# Shaping a nanobody against a Brachyspira specificity domain

The target is a type I restriction-modification DNA specificity domain-containing protein from Brachyspira aalborgi, possibly just one domain of it.

Target sequence: MNKIPTKKSGFNPNWQIKTLNEVCDKISAGGDKPDDCSTEKTEENQIPIFSNGIKNKGLCGYTKTPTITKPALTISARGTIGFACMRYESFFSIVRLICVIPNEKLVVLEFLCYALQYIIPQGEGTSVPQLTIPNFKKIEIPNITIEEQEKIGGYLSSIDAEIDNLKKQKELIKEMKRGAMQKLLSGEVRLLE

Starting nanobody (VHH): QVQLVESGGGLVQAGGSLRLSCAASRRISDFKNVAWFRQAPGKEREFVAKIFISIDYTTYGDSVKGRFTISRDNAEYLVYLQMDSLKPEDTAVYYCAATDRPTTYSSAPAFDYWGQGTQVTVSS

Modelled complex:
């Protein structure tokens, strides 16, 4: 029996689908910045505050009490709309940052993050559709087995880990070069003497 | 080398309780996830419980939810599995497992370090 795909996404058209509303335990938006916050981490303020955007993955301060205390995704609803991050720590969300807690029996966090990165347009505010909670809940994703989701998420996350490692390596080499320039061009270290 | 050592297994009557301990060779806070798995004779290894360390977030297999509790010690080297309302089908070798990877996975391949296991036998 043939099934006619009803979706224009890049997903396999033979996969069953579900909406984010069906597979997530919580979908919420960040509120106002807390009154008792600091720009740097302090003994009293240990909880990161996340806002929209790519810069520092949205980190913009610290506070006392989290709003999200489970592994989650955040998706920017302002600034660089559609930018998605996996969050593995408790945090406080602000400025309508979309926060997603998946139902772990239905969808794997890492798979969901990559699926959303694949289908949600990413861009600056007026260049892409506004991303509202009601519209976000209607987004459709594959309803495949947890096992396959873990394999897909695991493969993609291992590639991201390697990319991050190469970025760190690049920064270390750049720092070594700056140090060498300082020592050699100042004459502190002489290569022929 | 990471070492995990389980203890606290034994024989217990159905309906009874038992607490397993997992002692780690390094601080529990240095892992991303710590979990318990179990394997009965002739069966595949089954996920029992997991704690996501950075936020103390716990998840459980359907067969043990409401009866088992995973927790960790304030002393930073121990993870526990409190098993209440034990049934004969809980009879298995129980394994402690851990990983350094920041994942939400609950499958055995997601875990890098494993203990030797401790036998739990529940008599009817």
């Amino acid at each position: 029996m043939n099934k006619i795909p009803t979706k224009k996404s890049g997903f396999n058209p033979n996969w069953q689908i579900k909406t984010l509303n069906e597979v997530c335990d919580k979908i919420s938006a960040g509120g106002d910045k807390p009154d008792d916050c600091s720009t740097e981490k302090t003994e009293e303020n240990q909880i990161p505050i996340f806002s929209n955007g790519i810069k520092n993955k949205g980190l913009c301060g610290y506070t006392k009490t989290p709003t999200i205390t489970k592994p989650a995704l955040t998706i920017s609803a302002r600034g660089t709309i559609g930018f998605a991050c996996m969050r593995y720590e408790s945090f406080f969300s602000i400025v309508r940052l979309i926060c997603v807690i998946p139902n772990e029996k239905l969808v794997v966090l890492e798979f969901l993050c990559y699926a959303l990165q694949y289908i949600i347009p990413q861009g600056e505010g007026t260049s892409v559709p506004q991303l509202t909670i009601p519209n976000f809940k209607k987004i459709e994703i594959p309803n495949i087995t947890i096992e396959e989701q873990e394999k897909i998420g695991g493969y993609l996350s291992s590639i991201d880990a390697e990319i991050d490692n190469l970025k760190k390596q690049k920064e270390l080499i750049k720092e070594m070069k700056r140090g060498a320039m300082q020592k050699l061009l100042s004459g502190e270290v002489r290569l022929l003497e | 080398q990471v070492q995990l050592v389980e203890s606290g297994g034994g024989l217990v009557q159905a309906g009874g309780s038992l607490r397993l301990s997992c002692a780690a060779s390094r601080r529990i806070s240095d892992f991303k996830n710590v979990a318990w798995f179990r394997q009965a004779p002739g069966k595949e290894r089954e996920f029992v419980a997991k704690i996501f360390i950075s936020i103390d977030y716990t998840t459980y297999g359907d067969s043990v939810k409401g009866r088992f509790t995973i927790s960790r010690d304030n002393a930073e080297y121990l993870v526990y599995l409190q098993m209440d309302s034990l049934k004969p089908e809980d009879t298995a070798v129980y394994y402690c497992a851990a990983t350094d990877r920041p994942t939400t996975y609950s499958s055995a391949p997601a875990f890098d370090y494993w203990g030797q296991g401790t036998q739990v036998t529940v008599s009817s």

The site combines target loops bearing K70, P71, Y88, E104 and V108 with helices bearing E110, E150 and G154. The binder meets it mainly through its CDR2 and CDR3 loops. Numbering is sequential along each chain and follows no antibody scheme.

All structures and binding outcomes here come from computation, and none is measured. Each candidate is built from and compared with the baseline, the best design so far.

## Contacts around the target's Y88 and P71

The first candidate changes P to R at position 102 in CDR3, where proline packs against the target's Y88 and hydrogen-bonds to it through the backbone. In the model, this renders the binder far less sticky toward the target. No reliable pose emerges; with these neighbors, the loop may depend on proline's rigidity.

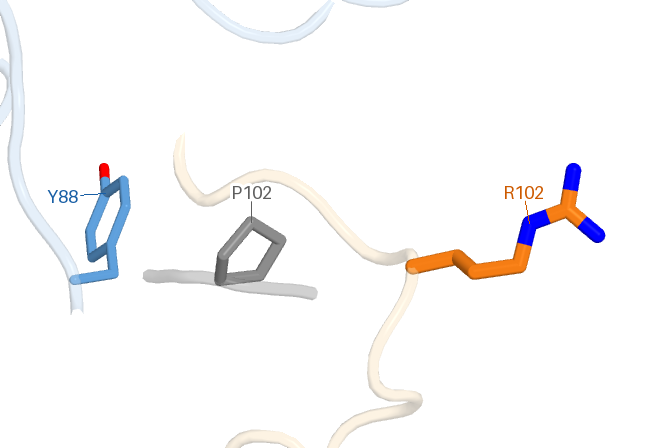
P to R at 102 beside the target's Y88, overlaid on the baseline pose, with the old side chain gray, the new one orange and target residues blue. Throughout, dashed lines are the polar contacts of just the one model drawn; some don't hold up in repeat predictions, and the text doesn't count them.

The next mutation is Y to E at position 57 in CDR2. Tyrosine lies against the target's K70, P71 and E104, hydrogen-bonding to the last. The candidate is predicted to bind much more loosely. Its placement is uncertain, plausibly because glutamate removes the ring and brings negative charge toward the target's E104.

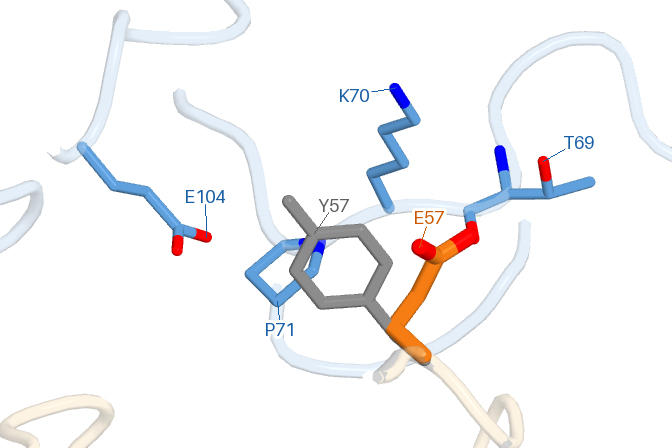
Y to E at 57, overlaid on the baseline pose near the target's K70, P71 and E104.

## CDR3 against the target's helices

One candidate combines P to R at 102, Y to R at 105 and S to T at 106. Besides proline's contact with the target's Y88, this alters a tyrosine resting on target V108, E110, E150 and G154 and a serine that grazes E150. The predicted verdict is severe impairment, and the baseline stands. No dependable pose forms. The mutation at 102 is already damaging alone, so the other two cannot be judged.

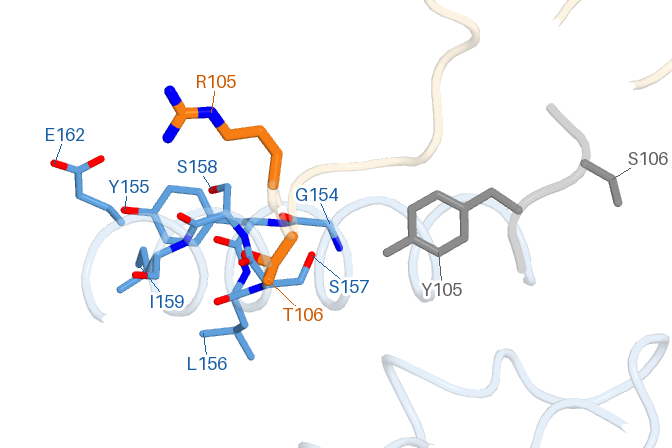
Y to R at 105 and S to T at 106, overlaid on the baseline pose near the target's G154, S157 and S158.

Y to K at position 105 tests that tyrosine alone, including its hydrogen bonds to the backbone of the target's E150 and G154. The computed effect is strongly unfavorable. The model cannot place the binder with confidence. Although glutamates lie nearby, a flexible, charged chain probably cannot cover this surface as a flat ring does.

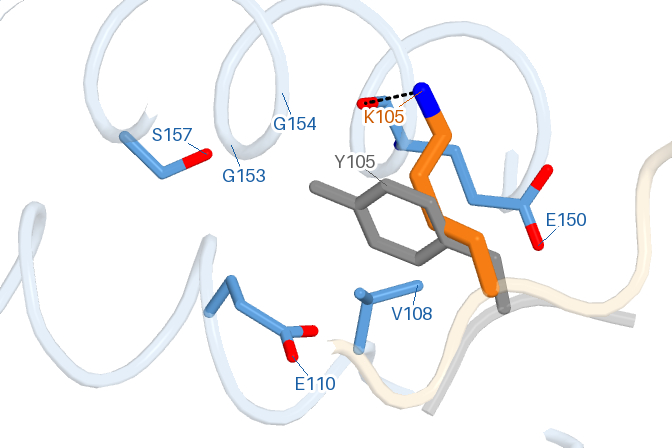
Y to K at 105 among the target's V108, E110, E150 and G154.

Another candidate carries I to W at 55, Y to H at 105 and S to H at 107. Alongside the tyrosine, it replaces an isoleucine packed against the target's K70, P71, E89 and S90, and a serine hydrogen-bonded to target E150. Modeling indicates a probable large impairment. No convincing complex results, and crowding at 55 or 107 and a smaller, more polar ring at 105 are all possible causes.

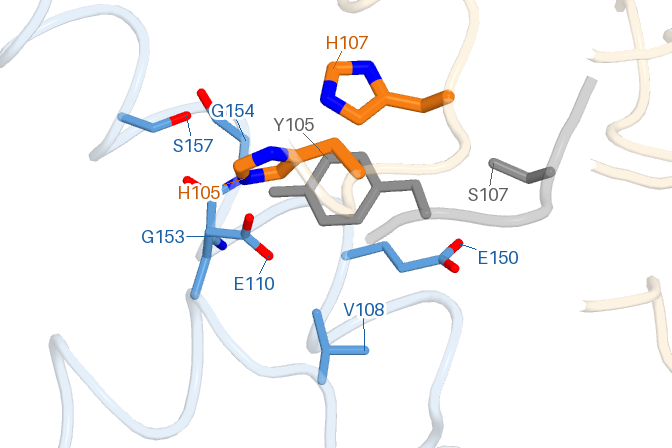
Y to H at 105 and S to H at 107 near the target's V108, E110, E150 and G154.

## CDR2 beside the target's Y88

F to L at position 52 replaces a ring that touches the target's P71 and Y88. Modeling suggests that the binder loses much of its affinity. No trustworthy pose remains. Leucine is still hydrophobic, so its shape may fit poorly in this version of the interface.

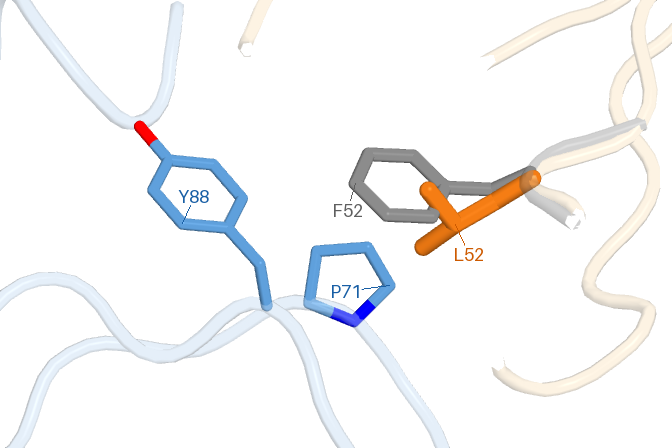
F to L at 52, overlaid on the baseline pose beside the target's P71 and Y88.

S to V at 54, T to N at 103 and S to R at 107 come together. The serines hydrogen-bond to the target's Y88 backbone and E150, respectively, while the threonine only brushes target Y88 and E110. The set renders the modeled binder far less sticky. The pose is unresolved; losing both serine hydroxyls is a reasonable explanation, though neither loss is isolated.

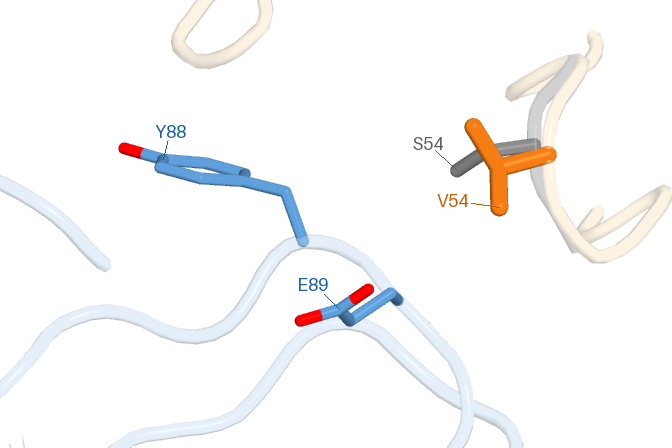
S to V at 54, overlaid on the baseline pose by the target's Y88 and E89.

## CDR3 along the target's E110 and E150

T to D at position 104 alters a residue that packs against the target's P71, L109 and E110, hydrogen-bonding to E110 through both backbone and side chain. Predicted binding is much looser. No secure placement is found, probably because aspartate exchanges a hydrogen-bond donor for a charge that repels the glutamate.

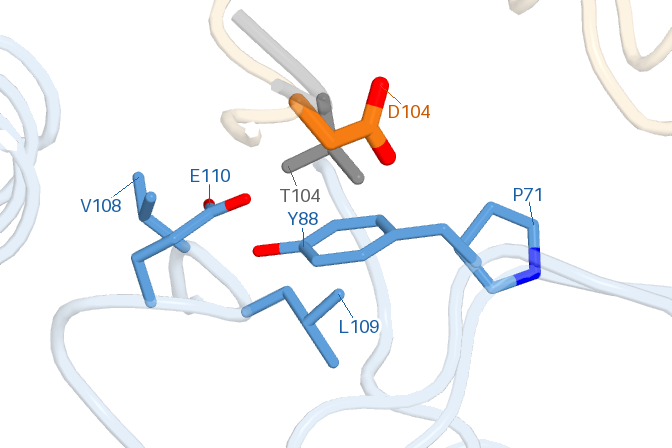
T to D at 104 near the target's P71, L109 and E110.

S to T at position 106 now appears alone, at a residue that scarcely reaches the target's E150. The predicted verdict is improvement, and this candidate becomes the baseline. The backbones of binder T106 and S107 gain hydrogen bonds to target E150, and binder T59 gains one to target E104. Threonine's branched side chain may steady the loop with its backbone facing the glutamate.

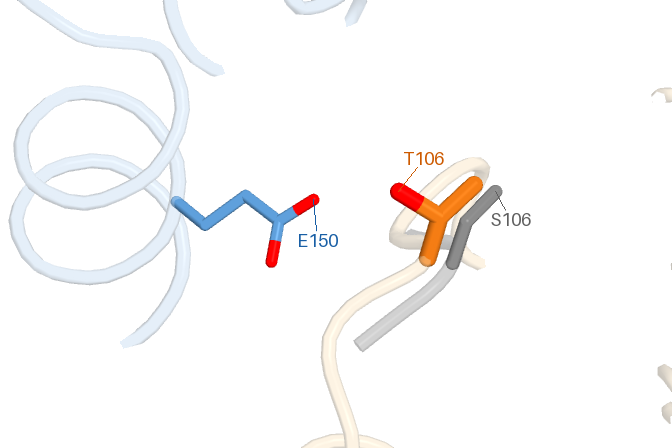
S to T at 106 beside the target's E150.

Y to F at position 105 removes the hydroxyl from the ring on the target's V108, E110, E150 and G154; in this baseline, the tyrosine hydrogen-bonds to the G154 backbone. The computed effect is favorable, so F105 joins T106 in the baseline. The hydrogen bond disappears, but the ring keeps its packing and adds target G153. Glycines leave a helix surface exposed, and a flat, nonpolar ring probably settles against it more closely.

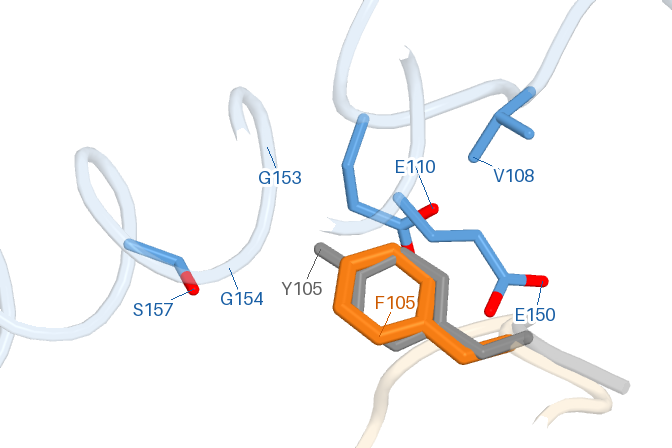
Y to F at 105 against the target's V108, E110, E150, G153 and G154.

## Both loops across the central interface

The next candidate has F to N at 52, T to F at 104 and S to K at 107. The old residues pack on the target's Y88, hydrogen-bond to its E110 and hydrogen-bond to its E150, respectively. A large impairment is probable by the model's account. No credible pose survives, perhaps because the small donors facing both glutamates are replaced at once.

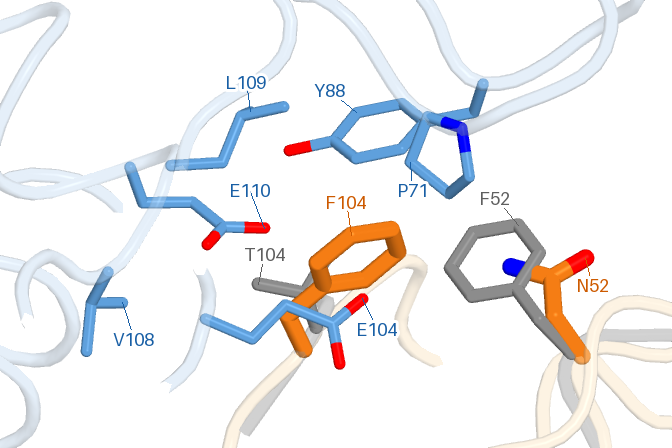
T to F at 104 and F to N at 52, overlaid on the baseline pose near the target's P71, Y88 and E110.

I to Q at 55, P to L at 102 and T to W at 104 alter the residues touching the target's K70–P71 patch, Y88 and E110, respectively. Modeling suggests a steep loss of affinity. The binder finds no settled position. Tryptophan may be too large for threonine's place, but the other mutations could contribute.

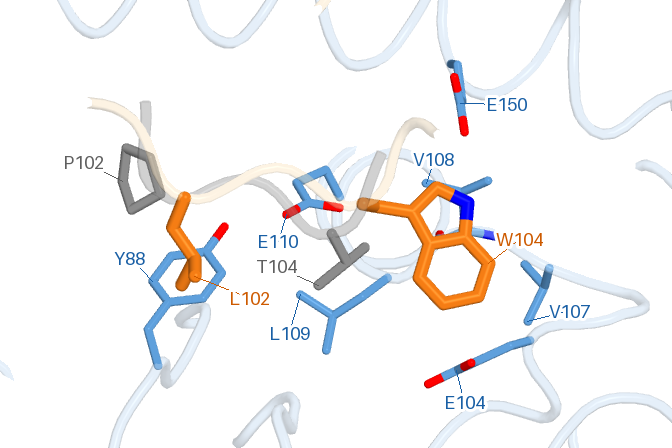
T to W at 104 and P to L at 102, overlaid on the baseline pose near the target's Y88, L109 and E110.

Another combination is Y to F at 57, P to M at 102 and F to L at 105. These positions meet the target's K70, P71 and E104, its Y88, and its surface around V108 and G154, respectively. The mutations render the binder much less sticky in the prediction.

Here a pose is available. Binder M102 still touches target Y88, but F57 loses target E104, and L105 keeps only target E110 and E150. The binder also loses its T59 hydrogen bond to target E104, its D62 salt bridge to target K105 and its T104 packing on target E110. New contacts from binder T103 to target E110 and binder T104 to target Y88 apparently do not compensate. Both the hydroxyl at 57 and the ring at 105 may matter.

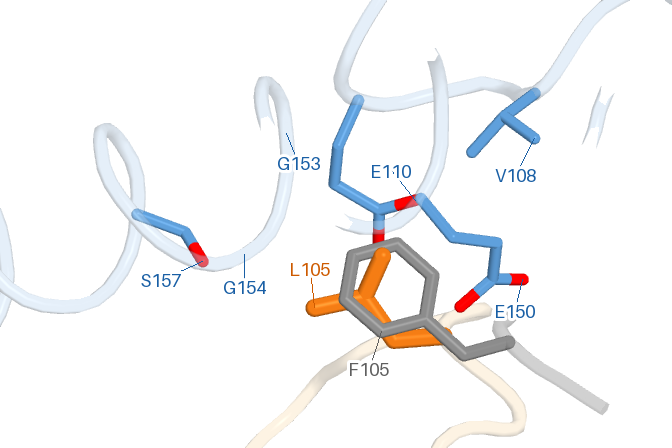
F to L at 105 near the target's V108, E110, E150, G153 and G154.

S to F at 54, Y to D at 57 and P to I at 102 replace both residues contacting the target's Y88 through a backbone bond or proline packing, and the tyrosine bonded to its E104. The binder is expected to hold far more loosely. Its pose is undetermined; added bulk at 54 and an acid at 57 are plausible, unseparated causes.

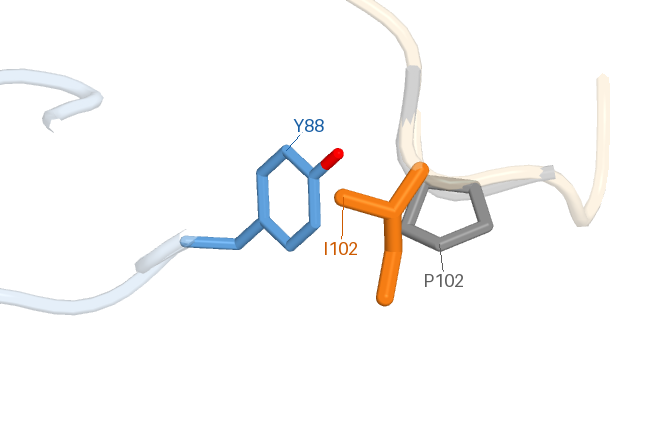
P to I at 102, overlaid on the baseline pose beside the target's Y88.

F to I at 52, P to R at 102 and T to S at 103 change two residues packed on the target's Y88 and one that skims its E110. The predicted verdict is improvement, and all three enter the baseline.

Binder R102 packs on target Y88, while I52 and S103 make only glancing contacts. Binder I55 gains packing on target T69 and Y88, perhaps using room freed at 52. No mutation can take sole credit. R102 is harmful in the starting design, as is a different aliphatic residue at 52, so context evidently matters in ways the contacts do not fully explain.

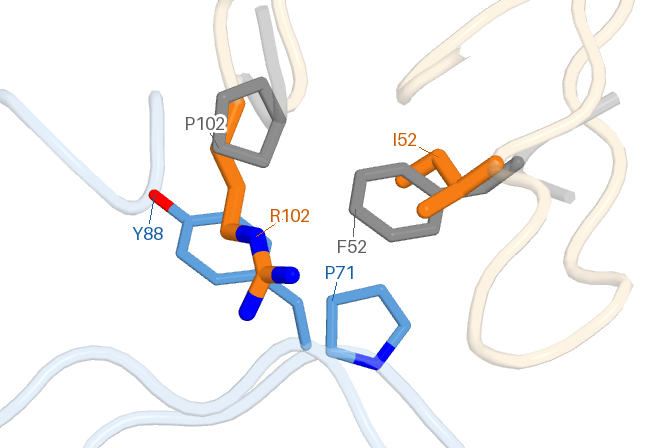
P to R at 102 and F to I at 52 beside the target's P71 and Y88.

## Hydrogen bonds to the target's E110 and E104

T to K at position 104 replaces the threonine that packs on the target's L109 and E110 and hydrogen-bonds to the latter. The computed effect is strongly unfavorable. No reliable pose appears despite the complementary charge, suggesting that this position needs a short donor with the right geometry.

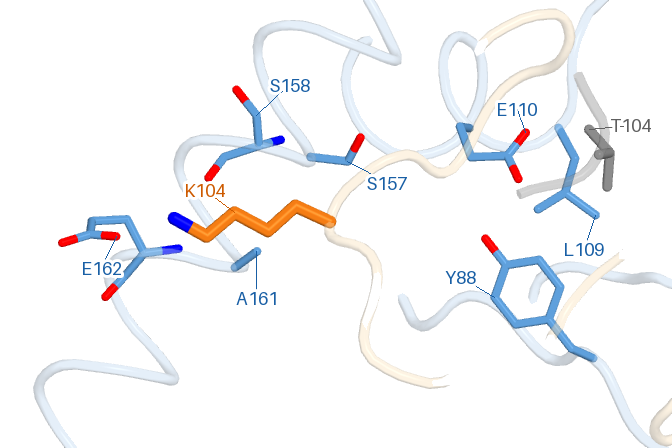
T to K at 104, overlaid on the baseline pose near the target's Y88, L109 and E110.

Y to D at position 57 replaces the ring lying on the target's K70 and P71 and bonded to its E104. The model points to a probable large impairment. The pose shifts, and aspartate keeps no consistent target contact. As with glutamate, lost packing and charge repulsion are likely reasons.

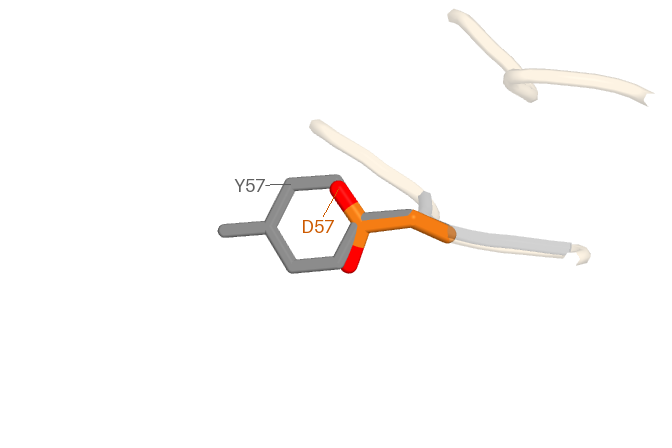
Y to D at 57, with the old binder overlaid on the new pose and no target residue close enough to draw.

## The resulting design

The best design carries F to I at 52, P to R at 102, T to S at 103, Y to F at 105 and S to T at 106. It is predicted to bind far better than the start, with a confidently modeled interface.

Final sequence: QVQLVESGGGLVQAGGSLRLSCAASRRISDFKNVAWFRQAPGKEREFVAKIIISIDYTTYGDSVKGRFTISRDNAEYLVYLQMDSLKPEDTAVYYCAATDRRSTFTSAPAFDYWGQGTQVTVSS

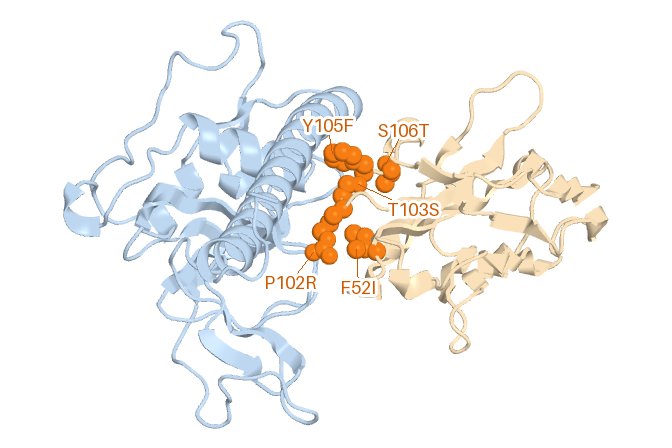
The final complex, with the target pale blue, the binder pale orange and the mutated side chains as orange spheres.

## What this target wants

In CDR3, the predictions favor small hydroxyl-bearing residues facing glutamates: binder T104 at target E110, and binder T106 and S107 at target E150. Between them, position 105 does best with a nonpolar aromatic ring over target V108, G153 and G154.

In CDR2, the favored design keeps S54 bonded to the target's Y88 backbone and I55 packed against the surrounding loops. Binder Y57 covers target K70 and P71 and, with binder T59, hydrogen-bonds to target E104. Binder I52, R102 and S103 are supported only as a set, in the presence of F105 and T106.

The predictions argue against acids at binder positions 57 and 104, against lysine at 104 or 105, and, less directly, against bulky residues at 54, 104 and 107. On this glutamate-rich surface, shape and well-placed hydrogen bonds appear to count for more than opposite charge alone.